The binder covered a mostly helical face of the YtzH-like protein, where a patch of leucine and isoleucine side chains lay among polar and charged residues. The target's N-terminal segment bordered this surface at one end, and a short loop flanked by acidic residues bordered it at the other.

Target sequence: MSLNHQDQVNLLQDILNNHLEDCCGSVSEYEQVERLIQSLLANQSVPQEMEPLLHDIYSYSQTGKNSSHLDQHINAHQDQLSQWVHVINTLS

Starting minibinder, 66 residues: MSRLSRRQIRLARRMVGTLLAAYPDNPEVIELVRSFLEAVRGDITIEEVNSELTDLYIELTDENQQ

Predicted structure:
């Protein structure tokens, strides 16, 4: 078997679930999210319906990476994190 | 020790497992497995290992789309 873009989506979802469950953040996790999203969008590897959601998650990660209070950033986005994970599950 | 470190080790373990299942003989995968074990022992940081694992995920996925 070989890796495909669903494996990248699964990894993205794992990171978001970790933020939803633990409410702890790190710059490195935001950087992982950004790289995964950049790859997924560049390769047009996701349904067009998922693209606006990926842009929203990218923006969340950029803001979080530059935040002085990473845990507060995650707490402030709990409803959005829950929605993002749900939509990813529905579309993938 | 910390919740963040344990979470990052779990994430790395899942990535290592996925890569090994798909590419058991790839030298880059084998090297990152070694790095993962060093990180679990505390000899290197888990964040750097996760960064390298993510890069390899992207690299190998992009190659499979050729």

The binder met the target mainly through its first and third helices. Nothing was measured in a laboratory: the structures and the effects of all substitutions were computed predictions. Each step was applied to the running best and compared with it. Below, residues belong to the binder unless identified as the target's.

## Step 1: Position 61

Thr61Val changed a helix 3 residue that rested against target Asn4 and Gln8. Predicted binding improved, and the variant became the running best. Valine kept both neighbors and also reached target Leu3. Exchanging a hydroxyl for a methyl group preserves size and branching, so the gain probably came from a better nonpolar match to that leucine.

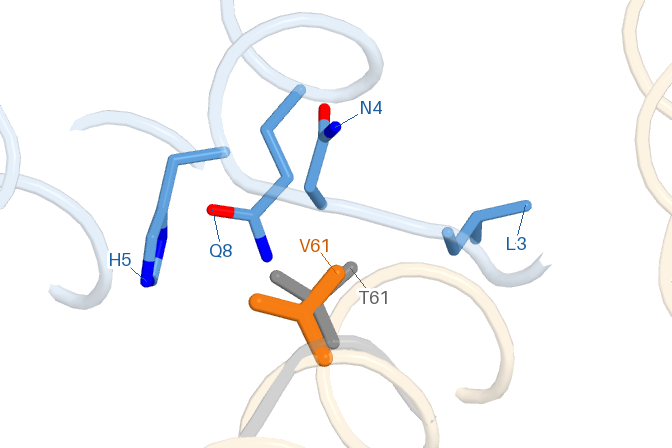
Thr61Val is shown with target Leu3, Asn4 and Gln8, with the old side chain gray, the new one orange and target residues blue. Only one of the repeated predictions is pictured each time, with dashes for its possible hydrogen bonds; a bond that most other predictions lack is treated as absent in the text.

## Step 2: Positions 3 and 4

Arg3Tyr/Leu4Tyr replaced helix 1 residues that touched target Asp22 and Ser26, respectively. The design ranked far lower. Each tyrosine hydrogen-bonded to its predecessor's partner, while Gln8 switched from target Ser26 to Glu29. The rings may have been too bulky for this edge of the site, despite the added bonds.

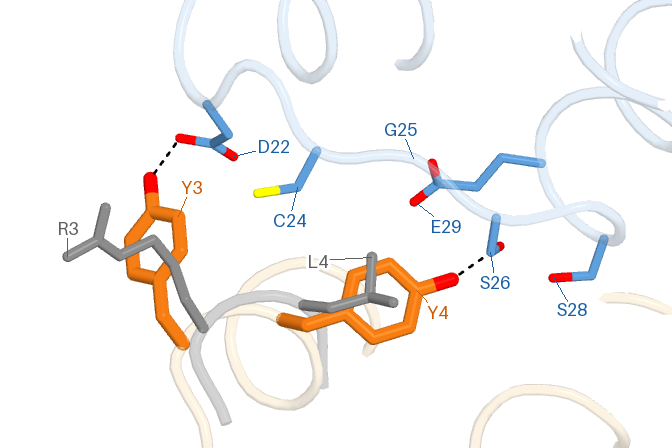
Arg3Tyr/Leu4Tyr is shown with target Asp22, Ser26 and Glu29.

## Step 3: Position 7

Arg7Tyr removed a helix 1 arginine that formed salt bridges with target Asp22 and Glu29 and bonded to the backbone of target Cys24. The predicted effect was strongly negative. Tyrosine lay against target Asn18 and Glu29 but made none of those bonds. A rigid aromatic ring seemed poorly suited to this polar patch.

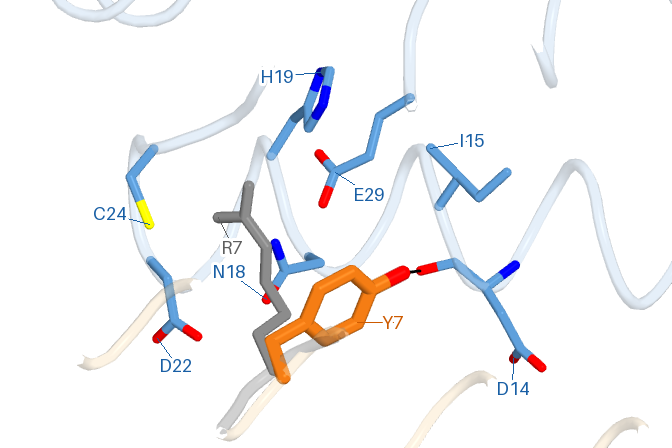
Arg7Tyr appears with target Asn18, Asp22, Cys24 and Glu29.

## Step 4: Positions 3, 57 and 58

Arg3Met/Tyr57His/Ile58Met altered both contact helices. Arg3 had touched target Asp22, Tyr57 had covered target Leu3, Asp7 and Leu11, and Ile58 had met target Arg35 and Ser39. Predicted binding was reduced. The binder adopted a different pose, in which none of the new residues held a steady contact. Loss of the helix 3 packing was a plausible cause, although it was not tested separately.

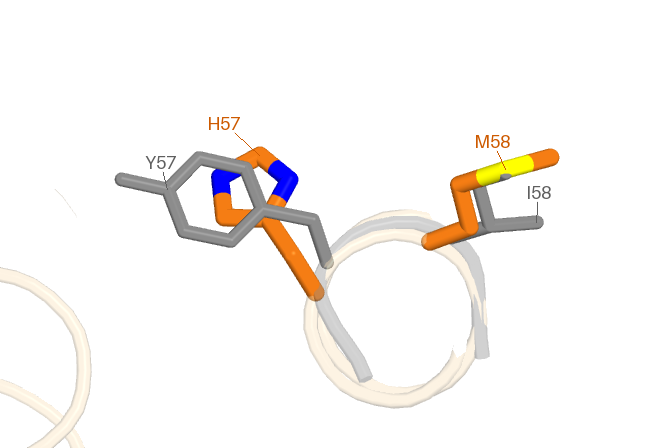
Tyr57His/Ile58Met is shown with the old binder laid onto the new pose.

## Step 5: Positions 7 and 18

Arg7Gln/Thr18Arg replaced the arginine paired with target Asp22 and Glu29 and, farther along helix 1, a threonine that only grazed target Leu3 and Asp7. The pair was computed to be favorable and was carried forward. Gln7 hydrogen-bonded to target Asn18. Arg18 formed a salt bridge with target Asp7, lay against target Leu3 and bonded to the backbone of target Met1 and Ser2. Its reach and charge may have outweighed the lost salt bridges, but neither substitution could be credited alone.

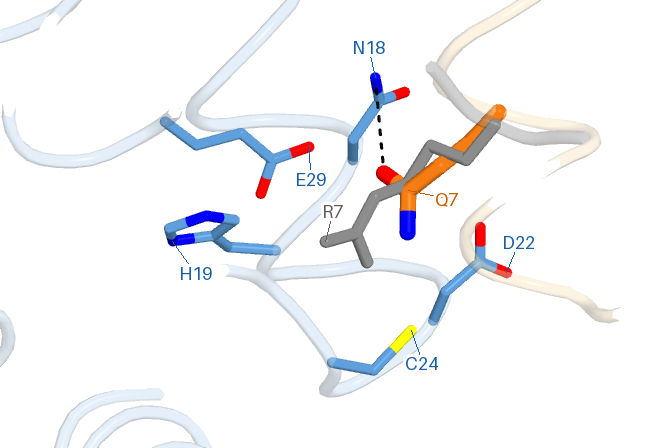
Arg7Gln is shown with target Asn18, Asp22 and Glu29.

## Step 6: Positions 28, 49 and 63

Glu28Ala/Val49Ile/Glu63Arg changed residues in helices 2 and 3 that had no stable contact with the target. The variant ranked lower. The new side chains made none either, but Gln8, Glu47 and Ser51 lost hydrogen bonds to the target, suggesting an indirect effect on how the binder sat.

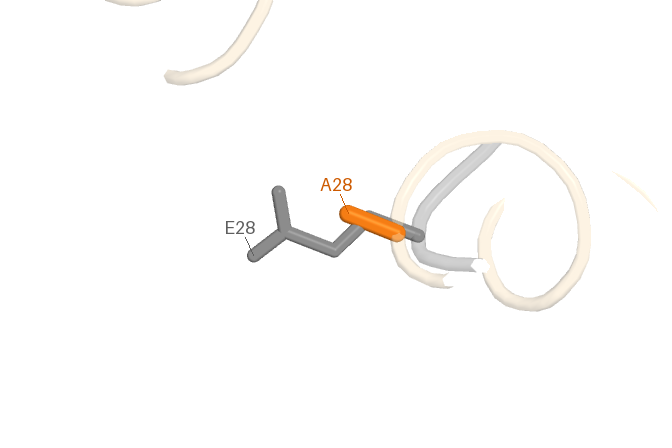
Glu28Ala is shown with no target residue close enough to draw.

## Step 7: Position 49

Val49Ile, now alone, enlarged a helix 3 residue that lacked a steady target partner. The predicted effect was negative. Isoleucine also stayed off the target, while Arg3 and Leu4 lost their respective contacts with target Asp22 and Cys24. This substitution may have contributed to the previous result, though the contacts did not reveal how it acted.

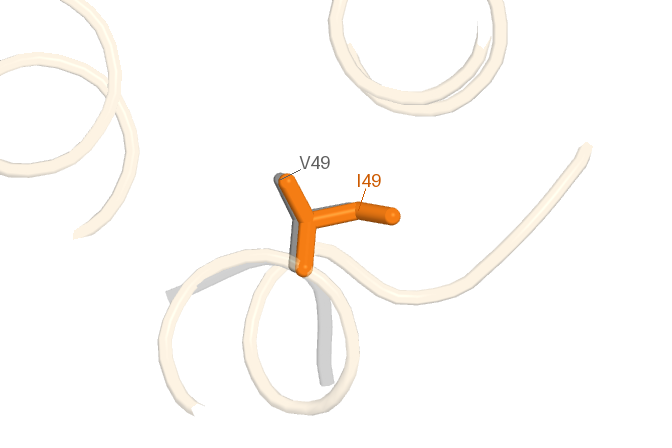
Val49Ile is shown with no target residue nearby.

## Step 8: Positions 3, 4 and 23

Arg3Met/Leu4Pro/Tyr23Ile affected both ends of the interface. Arg3 had touched target Asp22, and Leu4 target Cys24 and Gly25. Tyr23, in the loop after helix 1, had lain against target Ser2 and Leu3 and bonded to the latter's backbone. Predicted binding was reduced. Met3 and Pro4 held no steady contacts, Ile23 only brushed target Met1, and Arg18 lost its bonds to the target backbone. Loosening at either end could have accounted for the result.

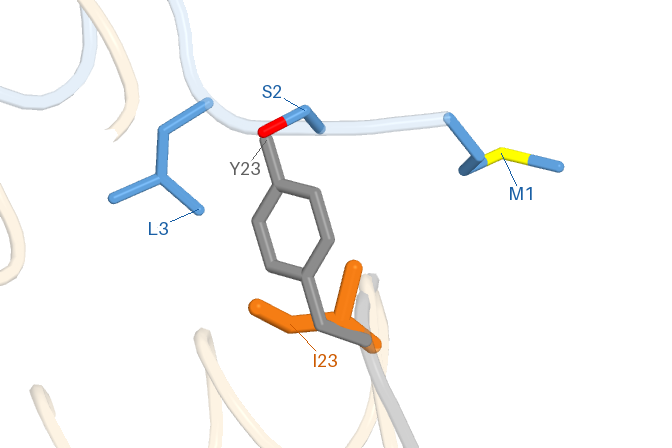
Tyr23Ile appears with target Met1, Ser2 and Leu3.

## Step 9: Positions 47, 51 and 61

Glu47Gln/Ser51Asp/Val61His ran along helix 3. Glu47 and Ser51 had hydrogen-bonded to target Ser26 and Arg35, respectively, and Val61 had nestled against target Leu3, Asn4 and Gln8. The combination was computed to be highly unfavorable. None of the replacements kept a stable contact, and Thr54 and Ile58 parted from target Leu36. Aspartate thus failed to pair with target Arg35 despite its complementary charge. Histidine may have been too large for the valine site, but its share was not isolated.

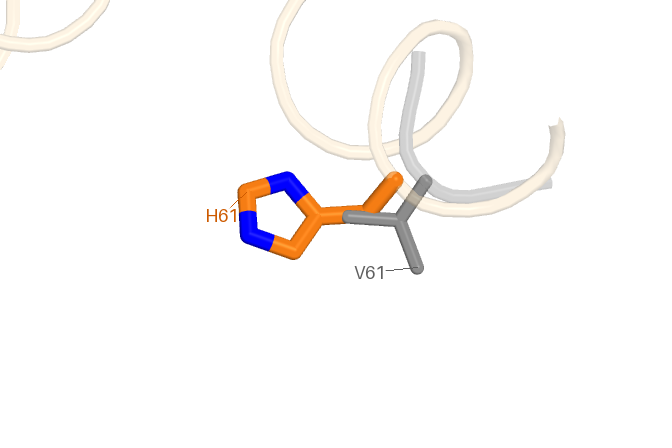
Val61His is shown with the old binder superimposed on the new pose.

## Step 10: Positions 42 and 49

Gly42Leu/Val49Ile changed a loop glycine and the helix 3 valine, neither in steady contact with the target. The design ranked far lower. The pose changed, and both new residues remained off the interface. Because Val49Ile alone had cost less, Gly42Leu probably added to the penalty, perhaps because glycine permits turn geometries that leucine disfavors.

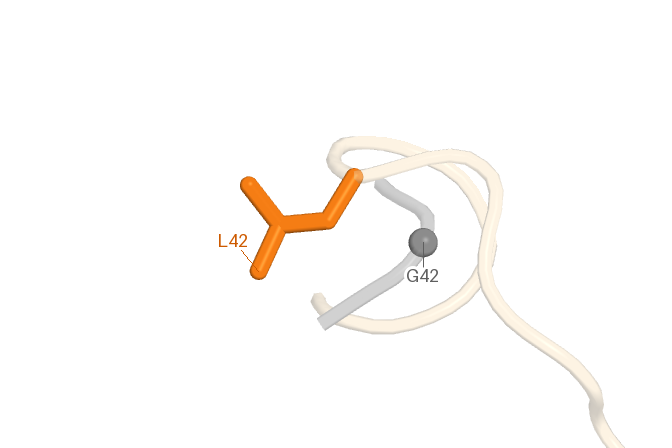
Gly42Leu is shown with the old binder laid over the new pose.

## Step 11: Position 48

Glu48Pro replaced a residue early in helix 3 that had no lasting target contact. The predicted effect was negative. Proline made no contact either, yet the binder sat differently. Proline restricts the backbone and lacks an amide hydrogen, so it may have distorted the helix.

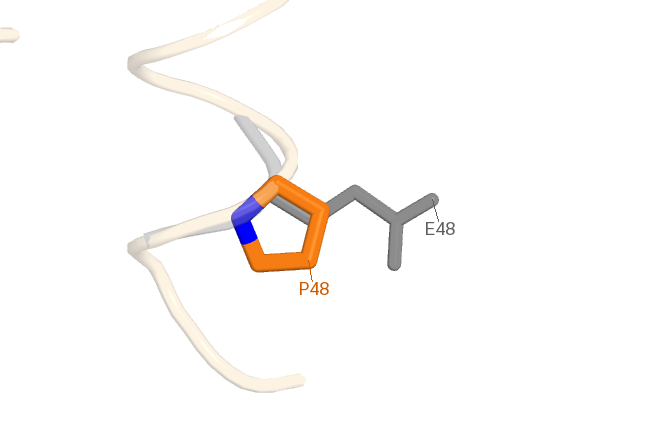
Glu48Pro is shown with the old binder aligned to the new pose.

## Step 12: Positions 5, 30 and 35

Ser5Gln/Ile30Arg/Ser35Asp changed residues in helices 1 and 2, all without steady target partners. Predicted binding improved, and this design became the running best. The new residues also stayed clear of the target, and Gln8 lost its hydrogen bond to target Glu29. The contacts did not explain the gain, which may have arisen within the binder's own fold.

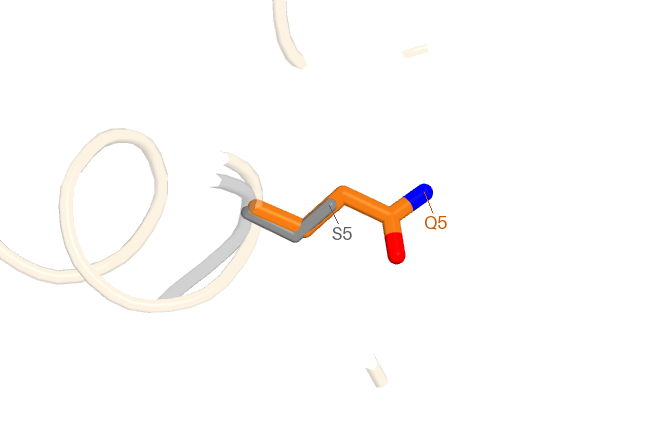
Ser5Gln is shown with no target residue within drawing range.

## Step 13: Positions 18 and 54

Arg18Gln/Thr54Val removed the arginine that held target Asp7 and the target's N-terminal backbone. It also replaced a helix 3 threonine that touched target Leu11 and Leu36 and hydrogen-bonded to target Gln32. Predicted binding was greatly reduced. Gln18 only skimmed target Leu3 and Asp7, while Val54 kept just its packing against target Gln32. Both losses probably mattered. Unlike the threonine exchanged for valine at position 61, Thr54 had been making a hydrogen bond to the target.

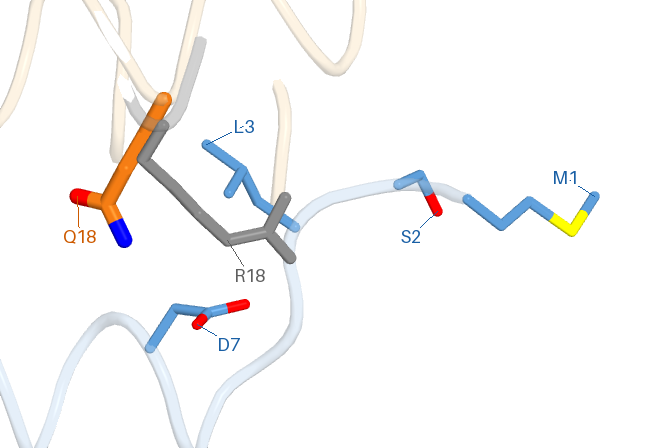
Arg18Gln appears with target Met1, Ser2, Leu3 and Asp7.

## Step 14: Positions 11 and 51

Leu11Lys/Ser51Asn replaced the binder leucine that lay against target Leu11 and Ile15, along with the serine bonded to target Arg35. The predicted effect was strongly negative. Lys11 engaged target Asn18 and Glu21 instead, and Asn51 bonded to target Ser28 and Gln32. These polar contacts apparently could not compensate for the lost hydrophobic packing and serine bond.

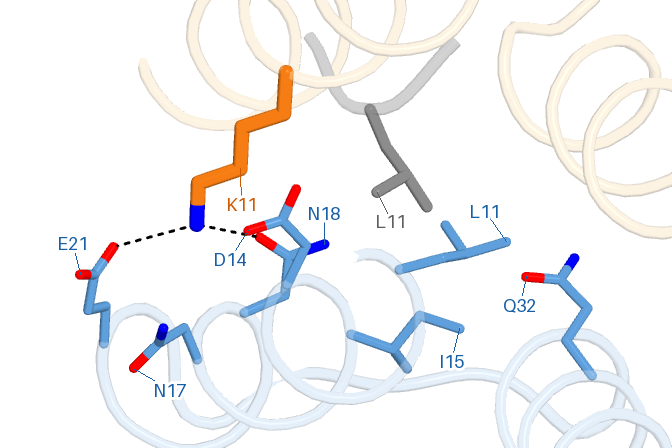
Leu11Lys is shown with target Leu11, Ile15, Asn18 and Glu21.

## Step 15: Position 18

Arg18Trp changed only the arginine that reached target Met1, Ser2, Leu3 and Asp7. The variant ranked far lower. It could not be placed reliably on the target, so no new contacts could be assigned. Tryptophan presumably could not supply the charge and flexible hydrogen bonding of arginine, and its bulk may also have interfered.

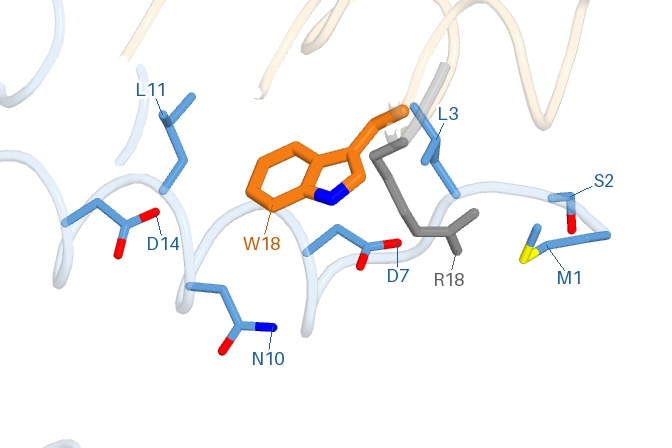
Arg18Trp is shown with target Met1, Ser2, Leu3 and Asp7.

## Step 16: Positions 19, 22 and 58

Leu19Gln/Ala22Leu/Ile58Val altered a leucine resting on target Leu3, an alanine grazing the target's N-terminus and an isoleucine against target Arg35, Leu36 and Ser39. The set was computed to be highly unfavorable. All the replacements made only glancing contacts, and Arg18 lost its bonds to the target backbone. Added polarity at 19, added bulk at 22 or shorter reach at 58 could each have loosened the fit.

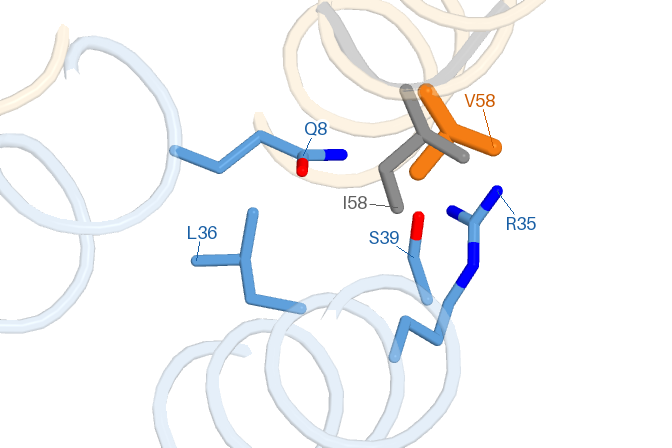
Ile58Val appears with target Gln8, Arg35, Leu36 and Ser39.

## Step 17: Positions 7, 50 and 61

Gln7Arg/Asn50Pro/Val61Thr restored two starting residues and put proline into helix 3. Gln7 had contacted target Asn18 and Asp22, Asn50 had scarcely reached target Gln32, and Val61 had touched target Leu3, Asn4 and Gln8. Predicted binding was sharply reduced. Arg7 regained its salt bridges, but Thr61 lost target Leu3, and Leu4 and Glu47 lost contacts with the target's loop. Pro50 remained marginal to the interface. Helix strain from proline probably combined with reversal of the favorable Thr61Val substitution.

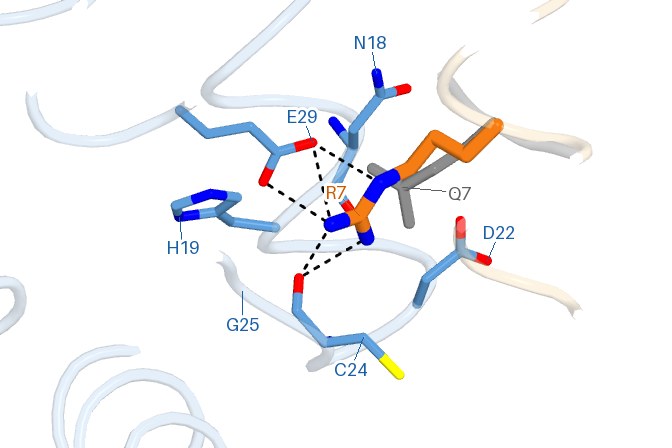
Gln7Arg is shown with target Asn18, Asp22, Cys24 and Glu29.

## The resulting design and the target's preferences

The best design overall came from step 12 and carried Ser5Gln/Arg7Gln/Thr18Arg/Ile30Arg/Ser35Asp/Thr61Val. It ranked far higher than the start, and its interface was predicted with confidence.

Final sequence: MSRLQRQQIRLARRMVGRLLAAYPDNPEVRELVRDFLEAVRGDITIEEVNSELTDLYIELVDENQQ

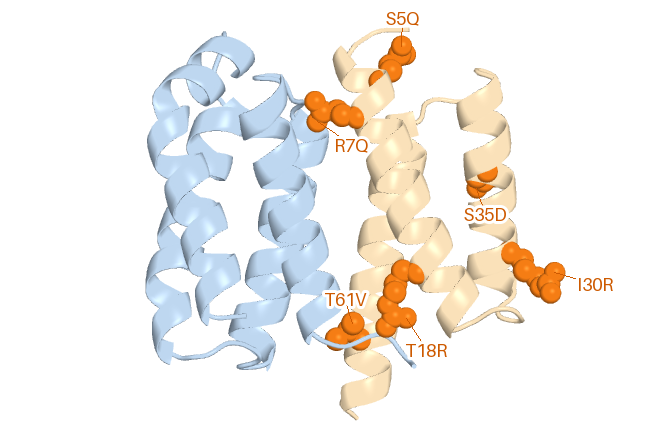
The whole final complex is shown with the target pale blue, the binder pale orange and the side chains that differ from the start as orange spheres.

The predictions favored nonpolar cover for target Leu3, Leu11, Ile15 and Leu36, supplied by binder Leu11, Met15, Leu19, Tyr23, Tyr57, Ile58 and Val61. Single substitutions gave the clearest support to compact, nonpolar valine over threonine at 61 and to long, positively charged arginine over tryptophan at 18, facing target Asp7. Evidence for most other interface positions came from modelled contacts and grouped substitutions.

Around this center, the favored design used matched polar partners: Arg14 for target Asp14, Thr54 for target Gln32, Ser51 and Asp55 for target Arg35, and a flexible polar residue at 7 for target Asn18 and Asp22.

The predictions disfavored the aromatic residues tried at 7 and 18 and the tyrosine pair at 3 and 4, as well as designs with polar replacements in the hydrophobic center or prolines in the contact helices. They also favored keeping Val49 and probably Gly42, even though neither held a steady contact with the target.